# A nanobody on the N-terminal domain of yeast TFIIS

The surface covered by this nanobody lay on the N-terminal domain of Saccharomyces cerevisiae transcription elongation factor S-II (TFIIS). It comprised a helical face of mixed nonpolar and charged side chains, together with the polar tail that ended the domain.

Target sequence: EVLVHVKNLEKNKSNDAAVLEILHVLDKEFVPTEKLLRETKVGVEVNKFKKSTNVEISKLVKKMISSWKDAINKN

Starting nanobody: QVQLVESGGGLVQPGGSLRLSCAASGFTISSYSMTWVRQAPGKGPEWIATIYSDGETDYDDSTKGRFTISRDNAKNTLYLQMTSLKPEDTALYYCAKGPYILLFGPGPEDLYRGPGTQVTVSS

Here is the predicted structure of the unmutated complex.
Amino acid sequence: EVLVHVKNLEKNKSNDAAVLEILHVLDKEFVPTEKLLRETKVGVEVNKFKKSTNVEISKLVKKMISSWKDAINKN
Amino acid sequence: QVQLVESGGGLVQPGGSLRLSCAASGFTISSYSMTWVRQAPGKGPEWIATIYSDGETDYDDSTKGRFTISRDNAKNTLYLQMTSLKPEDTALYYCAKGPYILLFGPGPEDLYRGPGTQVTVSS
């Protein structure tokens, strides 16, 4: 599930439309916990796109990572 | 206020051992993940190990088996036991509150870390 999306991000890293679609799914469906972030590495893989030249991707990634950090800090 | 202070570094010969300490104040270390990071001159920060609030641990492959993270909750202190030290282990070692470099990768340390303690492994 999340692991499939992580794998597909790497496979499609040069395809902005595919990357953006995957990121939107993760943004909507992934519920961040410290355990899941640790086990899946989704935080590491998504954060690799924070410096994308595609502004839509970099903006979404920055939003997602900030939200995920906030969610695990509250525990 | 949160404060972390590392100690125990120094000069050691190859093959030697050191135990680093990280004294925490302003929060209870057992309630959070705690992390050791090192940074050699001219290199980016390198994650070493994390101990989670439930007591589980994760280690970077390069130091696994030689370095052990632990904590003493009564003293509110985090430890890194280092053995079989090599010249490539030479770096500034610091502790950080939280697992962020592990969970999100290298980047600016954004919350709380100590100033670090220097470890130099040299003949």
């Amino acid at each position: 599930e999340v692991l499939v999306h992580v794998k597909n991000l790497e496979k499609n890293k040069s395809n902005d439309a595919a990357v953006l679609e995957i990121l939107h799914v993760l943004d909507k469906e992934f519920v961040p916990t410290e355990k899941l972030l640790r086990e899946t590495k989704v935080g590491v893989e998504v954060n690799k796109f924070k410096k994308s030249t595609n502004v839509e991707i970099s903006k979404l990634v920055k939003k997602m990572i900030s939200s995920w950090k906030d969610a695990i800090n509250k525990n | 206020q949160v404060q972390l202070v590392e100690s125990g570094g120094g000069l050691v010969q190859p093959g030697g051992s050191l135990r680093l300490s990280c004294a925490a104040s302003g929060f209870t270390i057992s309630s959070y993940s705690m992390t050791w990071v090192r940074q050699a001159p001219g290199k980016g920060p390198e994650w070493i190990a994390t101990i989670y609030s439930d007591g589980e641990t994760d280690y970077d492959d390069s130091t696994k088996g030689r370095f052990t993270i632990s904590r003493d909750n009564a003293k509110n202190t985090l430890y890194l036991q280092m053995t079989s030290l090599k010249p490539e282990d030479t770096a500034l070692y610091y502790c950080a509150k939280g697992p962020y470099i592990l969970l999100f990768g290298p980047g600016p340390e954004d919350l709380y870390r100590g100033p670090g303690t220097q470890v130099t492994v040299s003949s």

Residues are numbered sequentially along each chain, not by an antibody scheme. All structures and outcomes described here were predicted by computation, and none was checked by experiment.

At the start, the binder's third complementarity-determining loop, CDR3, placed Phe104 among target Leu37, Gly43, Ile65, Trp68, Lys69 and Ile72. CDR1 and CDR2 faced a charged patch formed by target Glu34 and Arg38, while the target's tail ran from Asn73 to Asn75. Each design was made from, and compared with, the best so far, called the incumbent.

## The charged patch and the nonpolar face

Ser31 to Asn with Glu56 to Gly left predicted affinity about the same. Position 31 made no stable contact in either form. Glycine gave up the salt bridge to target Arg38, while binder Tyr32 gained contacts with target Lys74 and Asn75, perhaps in compensation.

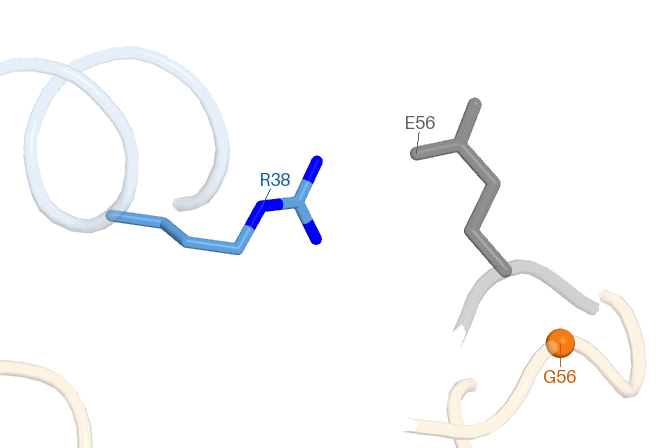
Glu56 to Gly is shown beside target Arg38, with the old side chain in gray, the new residue in orange and the target in blue. Each close-up shows one of several predicted models, with close polar atoms joined by dashes; the text follows the consensus of the predictions, so the two can differ.

With Phe104 to Leu, the modelled interaction got weaker. The aromatic ring had lain across the nonpolar face, whereas the leucine variant could not be placed reliably. A smaller, branched side chain probably covered that surface too poorly, despite being hydrophobic.

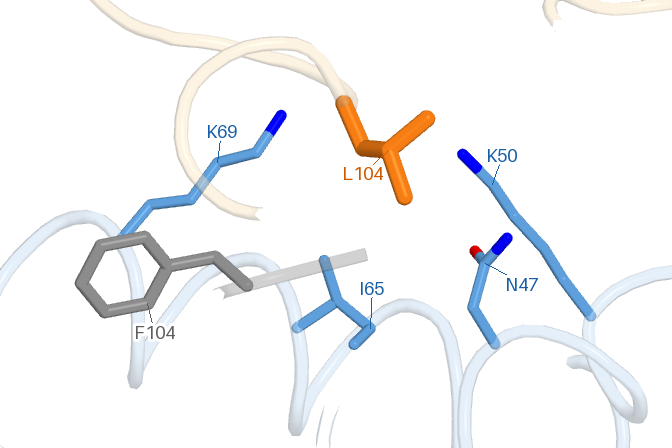
Phe104 to Leu is shown with target Asn47, Lys50, Ile65 and Lys69, the old binder overlaid on the new pose.

Combining Ser33 to His, Tyr52 to Trp and Leu103 to Thr was computed to be unfavorable. Ser33 had hydrogen-bonded to target Glu34, Tyr52 had rested against target Glu34 and Arg38, and Leu103 against target Leu37 and Arg38. No dependable binding geometry emerged, and the three effects could not be separated.

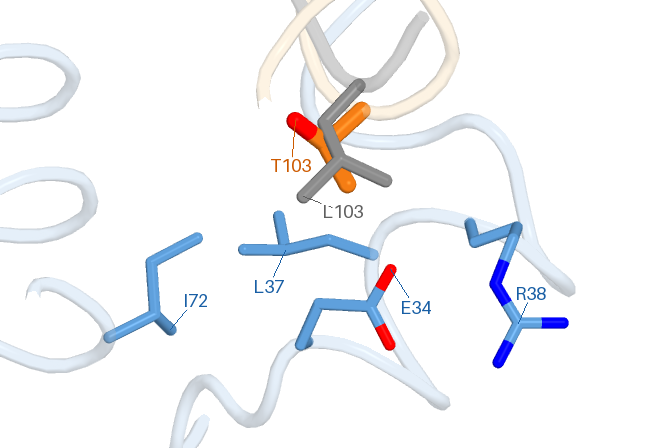
Leu103 to Thr is shown with target Glu34, Leu37, Arg38 and Ile72.

Ser33 to Gly, Tyr52 to Trp and Tyr100 to Phe made little difference to predicted affinity. Glycine bonded to target Glu34 through its backbone, and tryptophan kept the tyrosine's packing. Phe100, lacking a hydroxyl, lost the hydrogen bond to target Asn73 but lay against it, Lys69 and Ile72. Tryptophan was thus tolerated here, which suggested that His33 or Thr103 had harmed the previous design.

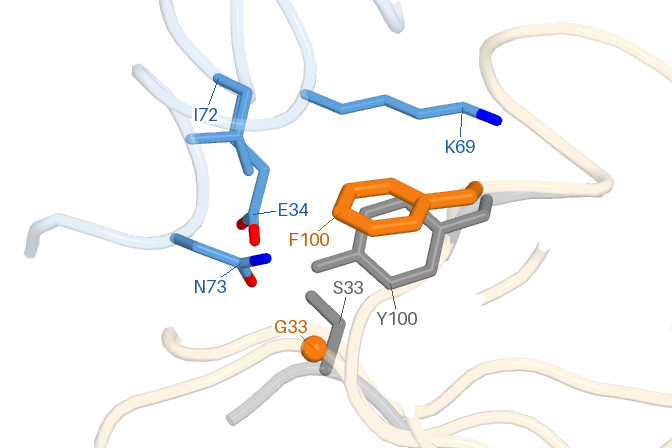
Tyr100 to Phe and Ser33 to Gly are shown with target Glu34, Lys69, Ile72 and Asn73.

Ser31 to Asn alone was computed to be neutral. Neither side chain engaged the target steadily. Salt bridges appeared elsewhere, from binder Asp58 to target Arg38 and from binder Glu109 to target Lys50, but the starting nanobody remained the incumbent.

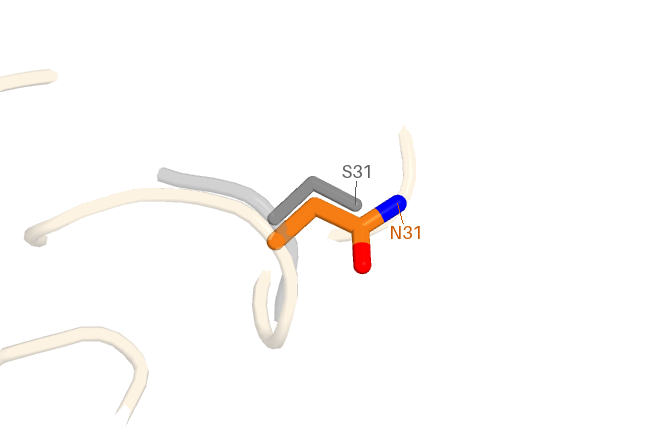
Ser31 to Asn is shown with no target residue near enough to draw.

## The target's lysines and tail

Predicted affinity rose with Ser53 to Thr, Asp58 to Glu and Pro106 to Asp. Where proline had only grazed target Lys50, Asp106 formed a salt bridge with target Lys69. Thr53 leaned on target Lys74, a contact serine had lacked, and position 58 stayed marginal. Charge pairing and added packing were both plausible causes, and all three substitutions entered the incumbent.

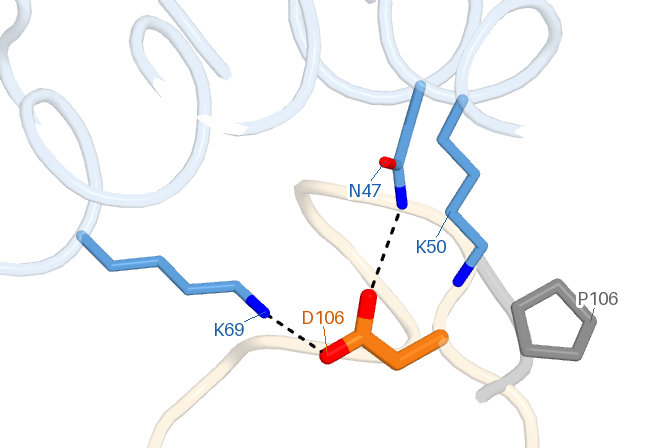
Pro106 to Asp is shown with target Asn47, Lys50 and Lys69.

Thr53 to Arg left the modelled interaction essentially unchanged and was not kept. The long side chain exchanged packing on target Lys74 for packing on Asn75 and hydrogen bonds to the target backbone at Ile72 and Asn75, apparently an even trade.

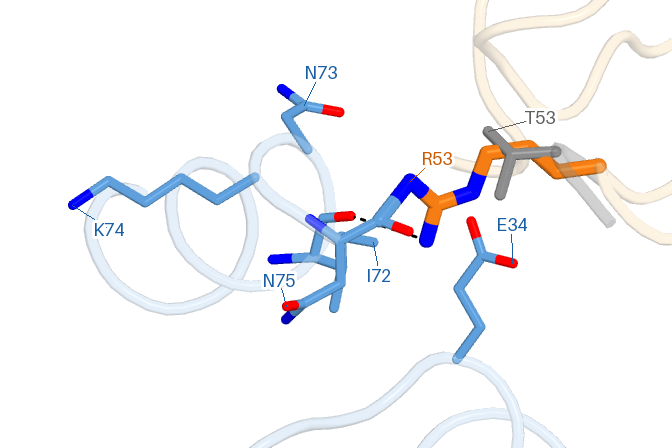
Thr53 to Arg is shown with target Glu34 and Ile72 through Asn75.

With Ser31 to Asn, Leu102 to Ile and Pro108 to Leu, predicted affinity was far higher, and this design became the incumbent. The contacts did not explain the gain. Before and after, position 31 only skimmed the target's tail, position 102 brushed target Val44, and position 108 had no lasting partner.

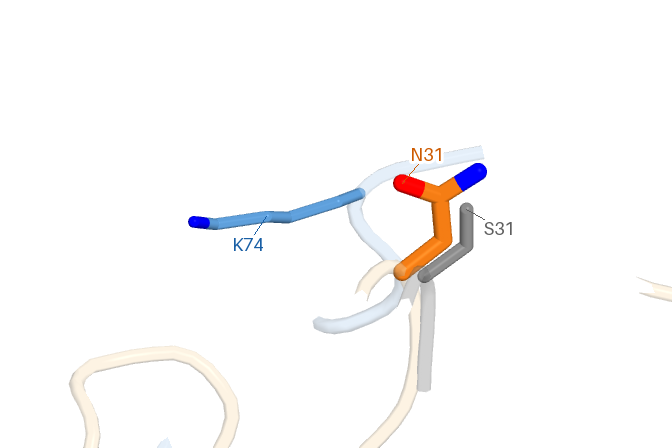
Ser31 to Asn is shown beside target Lys74.

## Around target Glu34, Arg38 and Lys50

Glu58 to Thr with Asp110 to Trp lowered predicted affinity. Position 58 stayed at the fringe of target Arg38, but tryptophan removed Asp110's salt bridge to target Lys50 and made no stable contact in return. Binder Glu56 also lost its bridge to target Arg38, so reduced charge pairing was a likely cause.

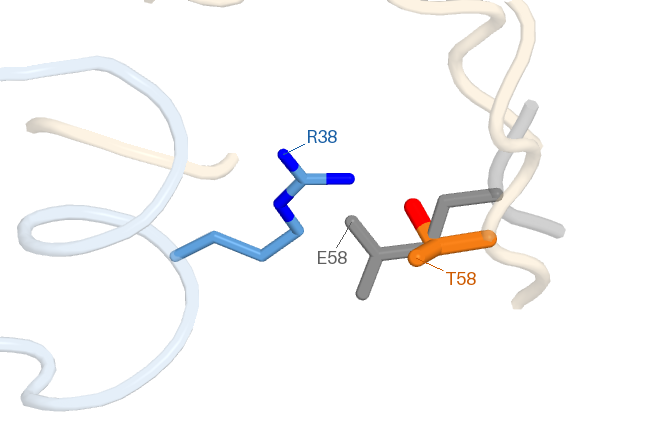
Glu58 to Thr is shown beside target Arg38.

After Thr53 to Gln, predicted affinity held level, and threonine stayed. Glutamine preserved the backbone and side-chain hydrogen bonds that Thr53 by now made to target Glu34. It also reached target Ile72 and Lys74, to no net advantage.

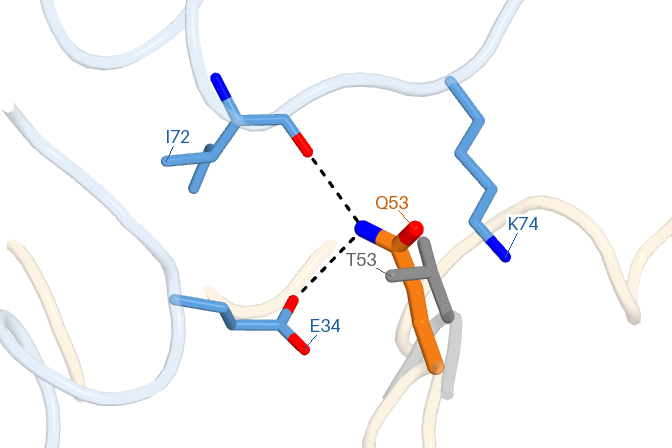
Thr53 to Gln is shown with target Glu34, Ile72 and Lys74.

Tyr52 to Lys, Glu58 to Tyr and Asp110 to Ala made the modelled interaction far weaker. Lys52 lost the ring's packing against target Arg38 and brought a like charge into its neighborhood, while alanine could not pair with target Lys50. Tyr58 engaged target Glu34 and Arg38, but binder Ser33 and the Thr53 backbone lost hydrogen bonds to Glu34. Any of these changes could have contributed.

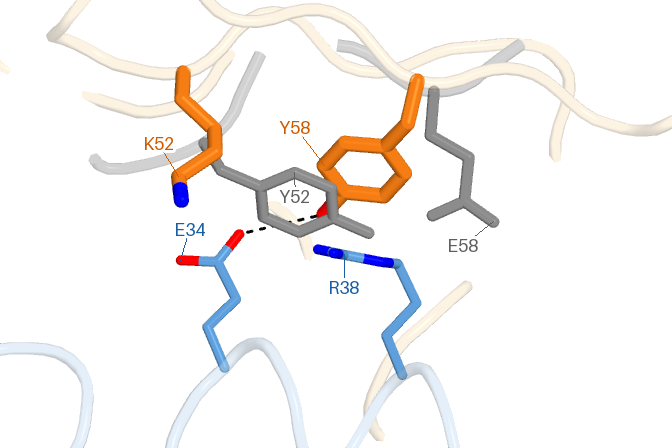
Glu58 to Tyr and Tyr52 to Lys are shown with target Glu34 and Arg38.

## CDR3 and CDR1 over the helices

Phe104 to Gln was computed to be strongly unfavorable. In place of the ring's broad packing, no trustworthy arrangement of the complex was found. A flexible polar amide presumably suited the nonpolar face even less than leucine had.

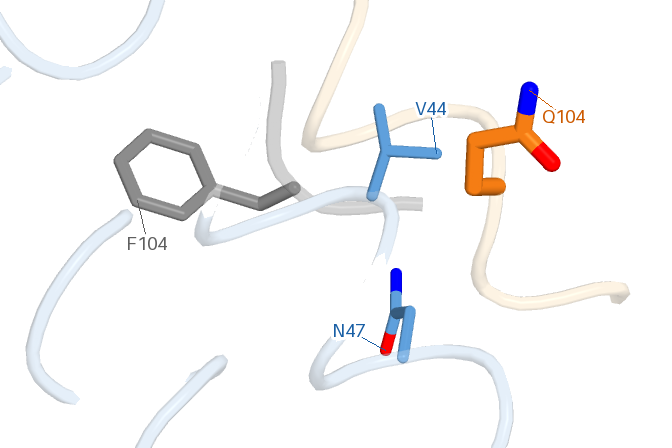
Phe104 to Gln is shown with target Val44 and Asn47, the old binder overlaid on the new pose.

Ile101 to Tyr raised predicted affinity slightly and was carried forward. Neither residue held a contact with the target, so the effect was probably indirect. Among the accompanying shifts, binder Asn31 gained packing and a backbone hydrogen bond with target Lys74, while binder Tyr100 lost its bond to target Asn73.

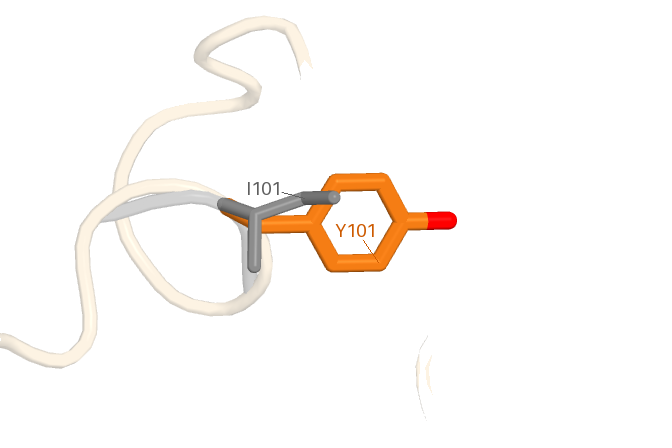
Ile101 to Tyr is shown with no target residue near enough to draw.

The modelled interaction got stronger with Ser33 to Gly, which joined the incumbent. Serine's hydrogen bond to target Glu34 gave way to a glancing contact, so the contacts offered no direct explanation. Removing the side chain may have eased crowding or freed the backbone, although the same substitution had brought no net gain in an earlier combination.

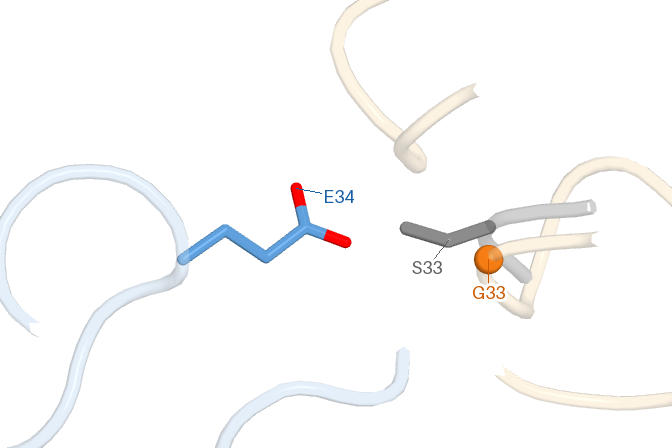
Ser33 to Gly is shown beside target Glu34.

## CDR2 and its neighboring loops

Predicted affinity fell with Asn31 to Ser, Thr53 to Arg and Tyr101 to Ile. Position 31 let go of target Lys74, and Arg53 traded threonine's side-chain bond with target Glu34 for bonds to the backbone in and near the tail. Position 101 still had no stable partner, but its reversion undid a small earlier gain. No single cause was isolated.

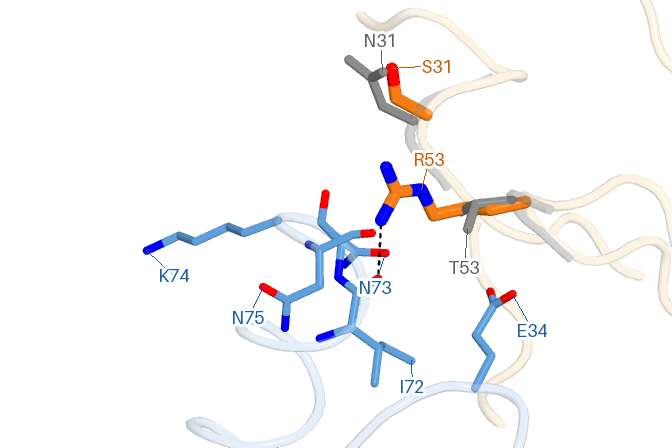
Thr53 to Arg and Asn31 to Ser are shown with target Glu34 and Ile72 through Asn75.

Tyr52 to Ser, Glu56 to Asp and Phe104 to Ala gave a far lower predicted affinity. The shortened CDR2 side chains scarcely reached the charged patch, and the binder shifted position. Ala104 kept the backbone bond to target Asn47 and touched target Val44, but the ring's packing was gone, a loss consistent with the other substitutions there.

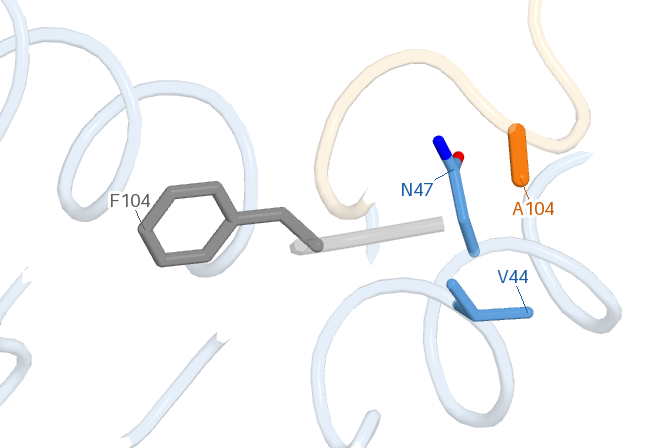
Phe104 to Ala is shown with target Val44 and Asn47, the old binder overlaid on the new pose.

Thr53 to Lys weakened the modelled interaction. Lysine hydrogen-bonded to the target's tail but gave up threonine's side-chain bond to target Glu34 and its packing on Glu34 and Lys74. Binder Asn31 also parted from target Lys74. The new bonds apparently did not repay these losses, whereas arginine had been neutral before the Glu34 and Asn31 contacts formed.

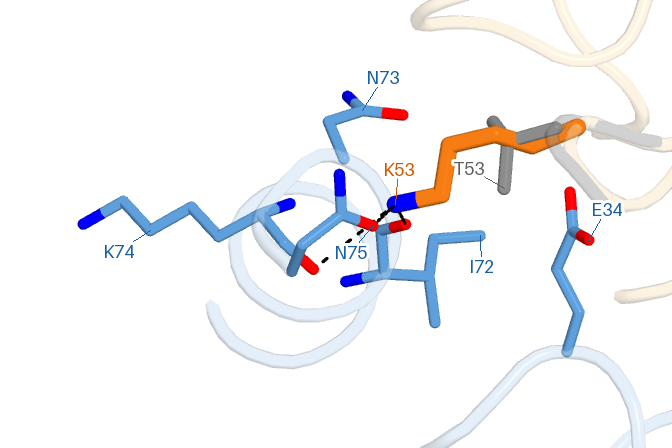
Thr53 to Lys is shown with target Glu34 and Ile72 through Asn75.

## The target's tail and Arg38

Asn31 to Gln, Tyr32 to Ser and Glu58 to Trp were together computed to be neutral and were not retained. Gln31 kept the hold on target Lys74 and added a backbone bond to target Asn75, and Trp58 settled against target Arg38. These gains may have been offset when Ser32 lost the packing on target Asn73, and binder Thr53 that on target Lys74.

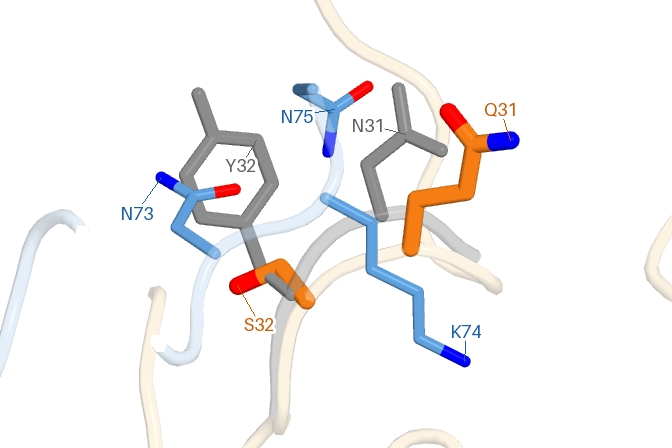
Asn31 to Gln and Tyr32 to Ser are shown with target Asn73, Lys74 and Asn75.

With Asn31 to Ser and Glu58 to Asp, predicted affinity was slightly higher, and both were kept. Serine preserved the backbone pairing with target Lys74 and added hydrogen bonds to that residue's backbone and to target Asn75. Asp58 formed a salt bridge with target Arg38, which glutamate had hardly touched, although binder Asp54 lost its own bridge there. Either substitution could have supplied the gain.

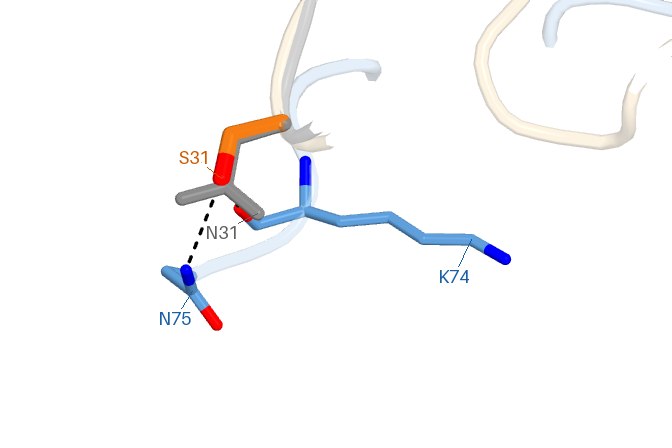
Asn31 to Ser is shown with target Lys74 and Asn75.

## The interface as a whole

That last design was the best overall, with a confidently modelled interface and a predicted affinity far above the starting nanobody's. It carried Ser33 to Gly, Ser53 to Thr, Ile101 to Tyr, Leu102 to Ile, Pro106 to Asp and Pro108 to Leu. Positions 31 and 58 had returned to their original residues.

Final nanobody: QVQLVESGGGLVQPGGSLRLSCAASGFTISSYGMTWVRQAPGKGPEWIATIYTDGETDYDDSTKGRFTISRDNAKNTLYLQMTSLKPEDTALYYCAKGPYYILFGDGLEDLYRGPGTQVTVSS

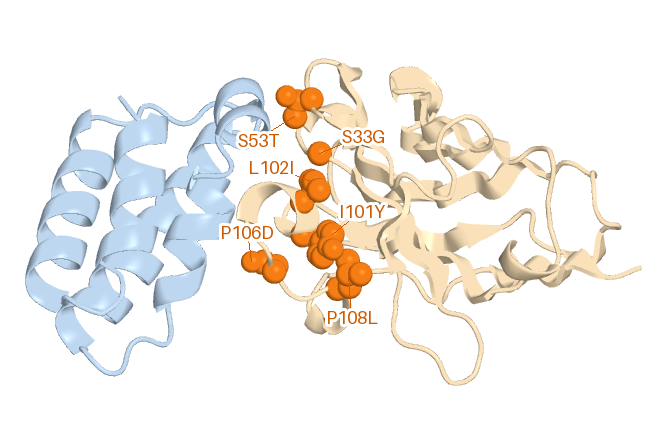
The final complex is shown with the target in pale blue, the binder in pale orange and side chains that differ from the start as orange spheres.

Above all, the predictions favored phenylalanine at binder position 104, spread over the target's nonpolar face. Beside it, the best design kept Leu103 against target Leu37 and Arg38, and set Tyr100 and an acidic Asp106 against target Lys69. At the charged patch, the favored binder had an aromatic residue at 52, threonine at 53 bonded to target Glu34, aspartate at 58 paired with target Arg38, and glycine at 33. Several polar residues at 31 could pair with the backbone of the target's tail. Tyr101, and the combination that brought Ile102 and Leu108, were favored despite little direct contact.

The predictions disfavored a smaller or polar residue at 104, lysine at 53, and combinations that removed the ring at 52 or the acid at 110. Long side chains reaching from position 53 for extra hydrogen bonds near the tail brought no predicted gain.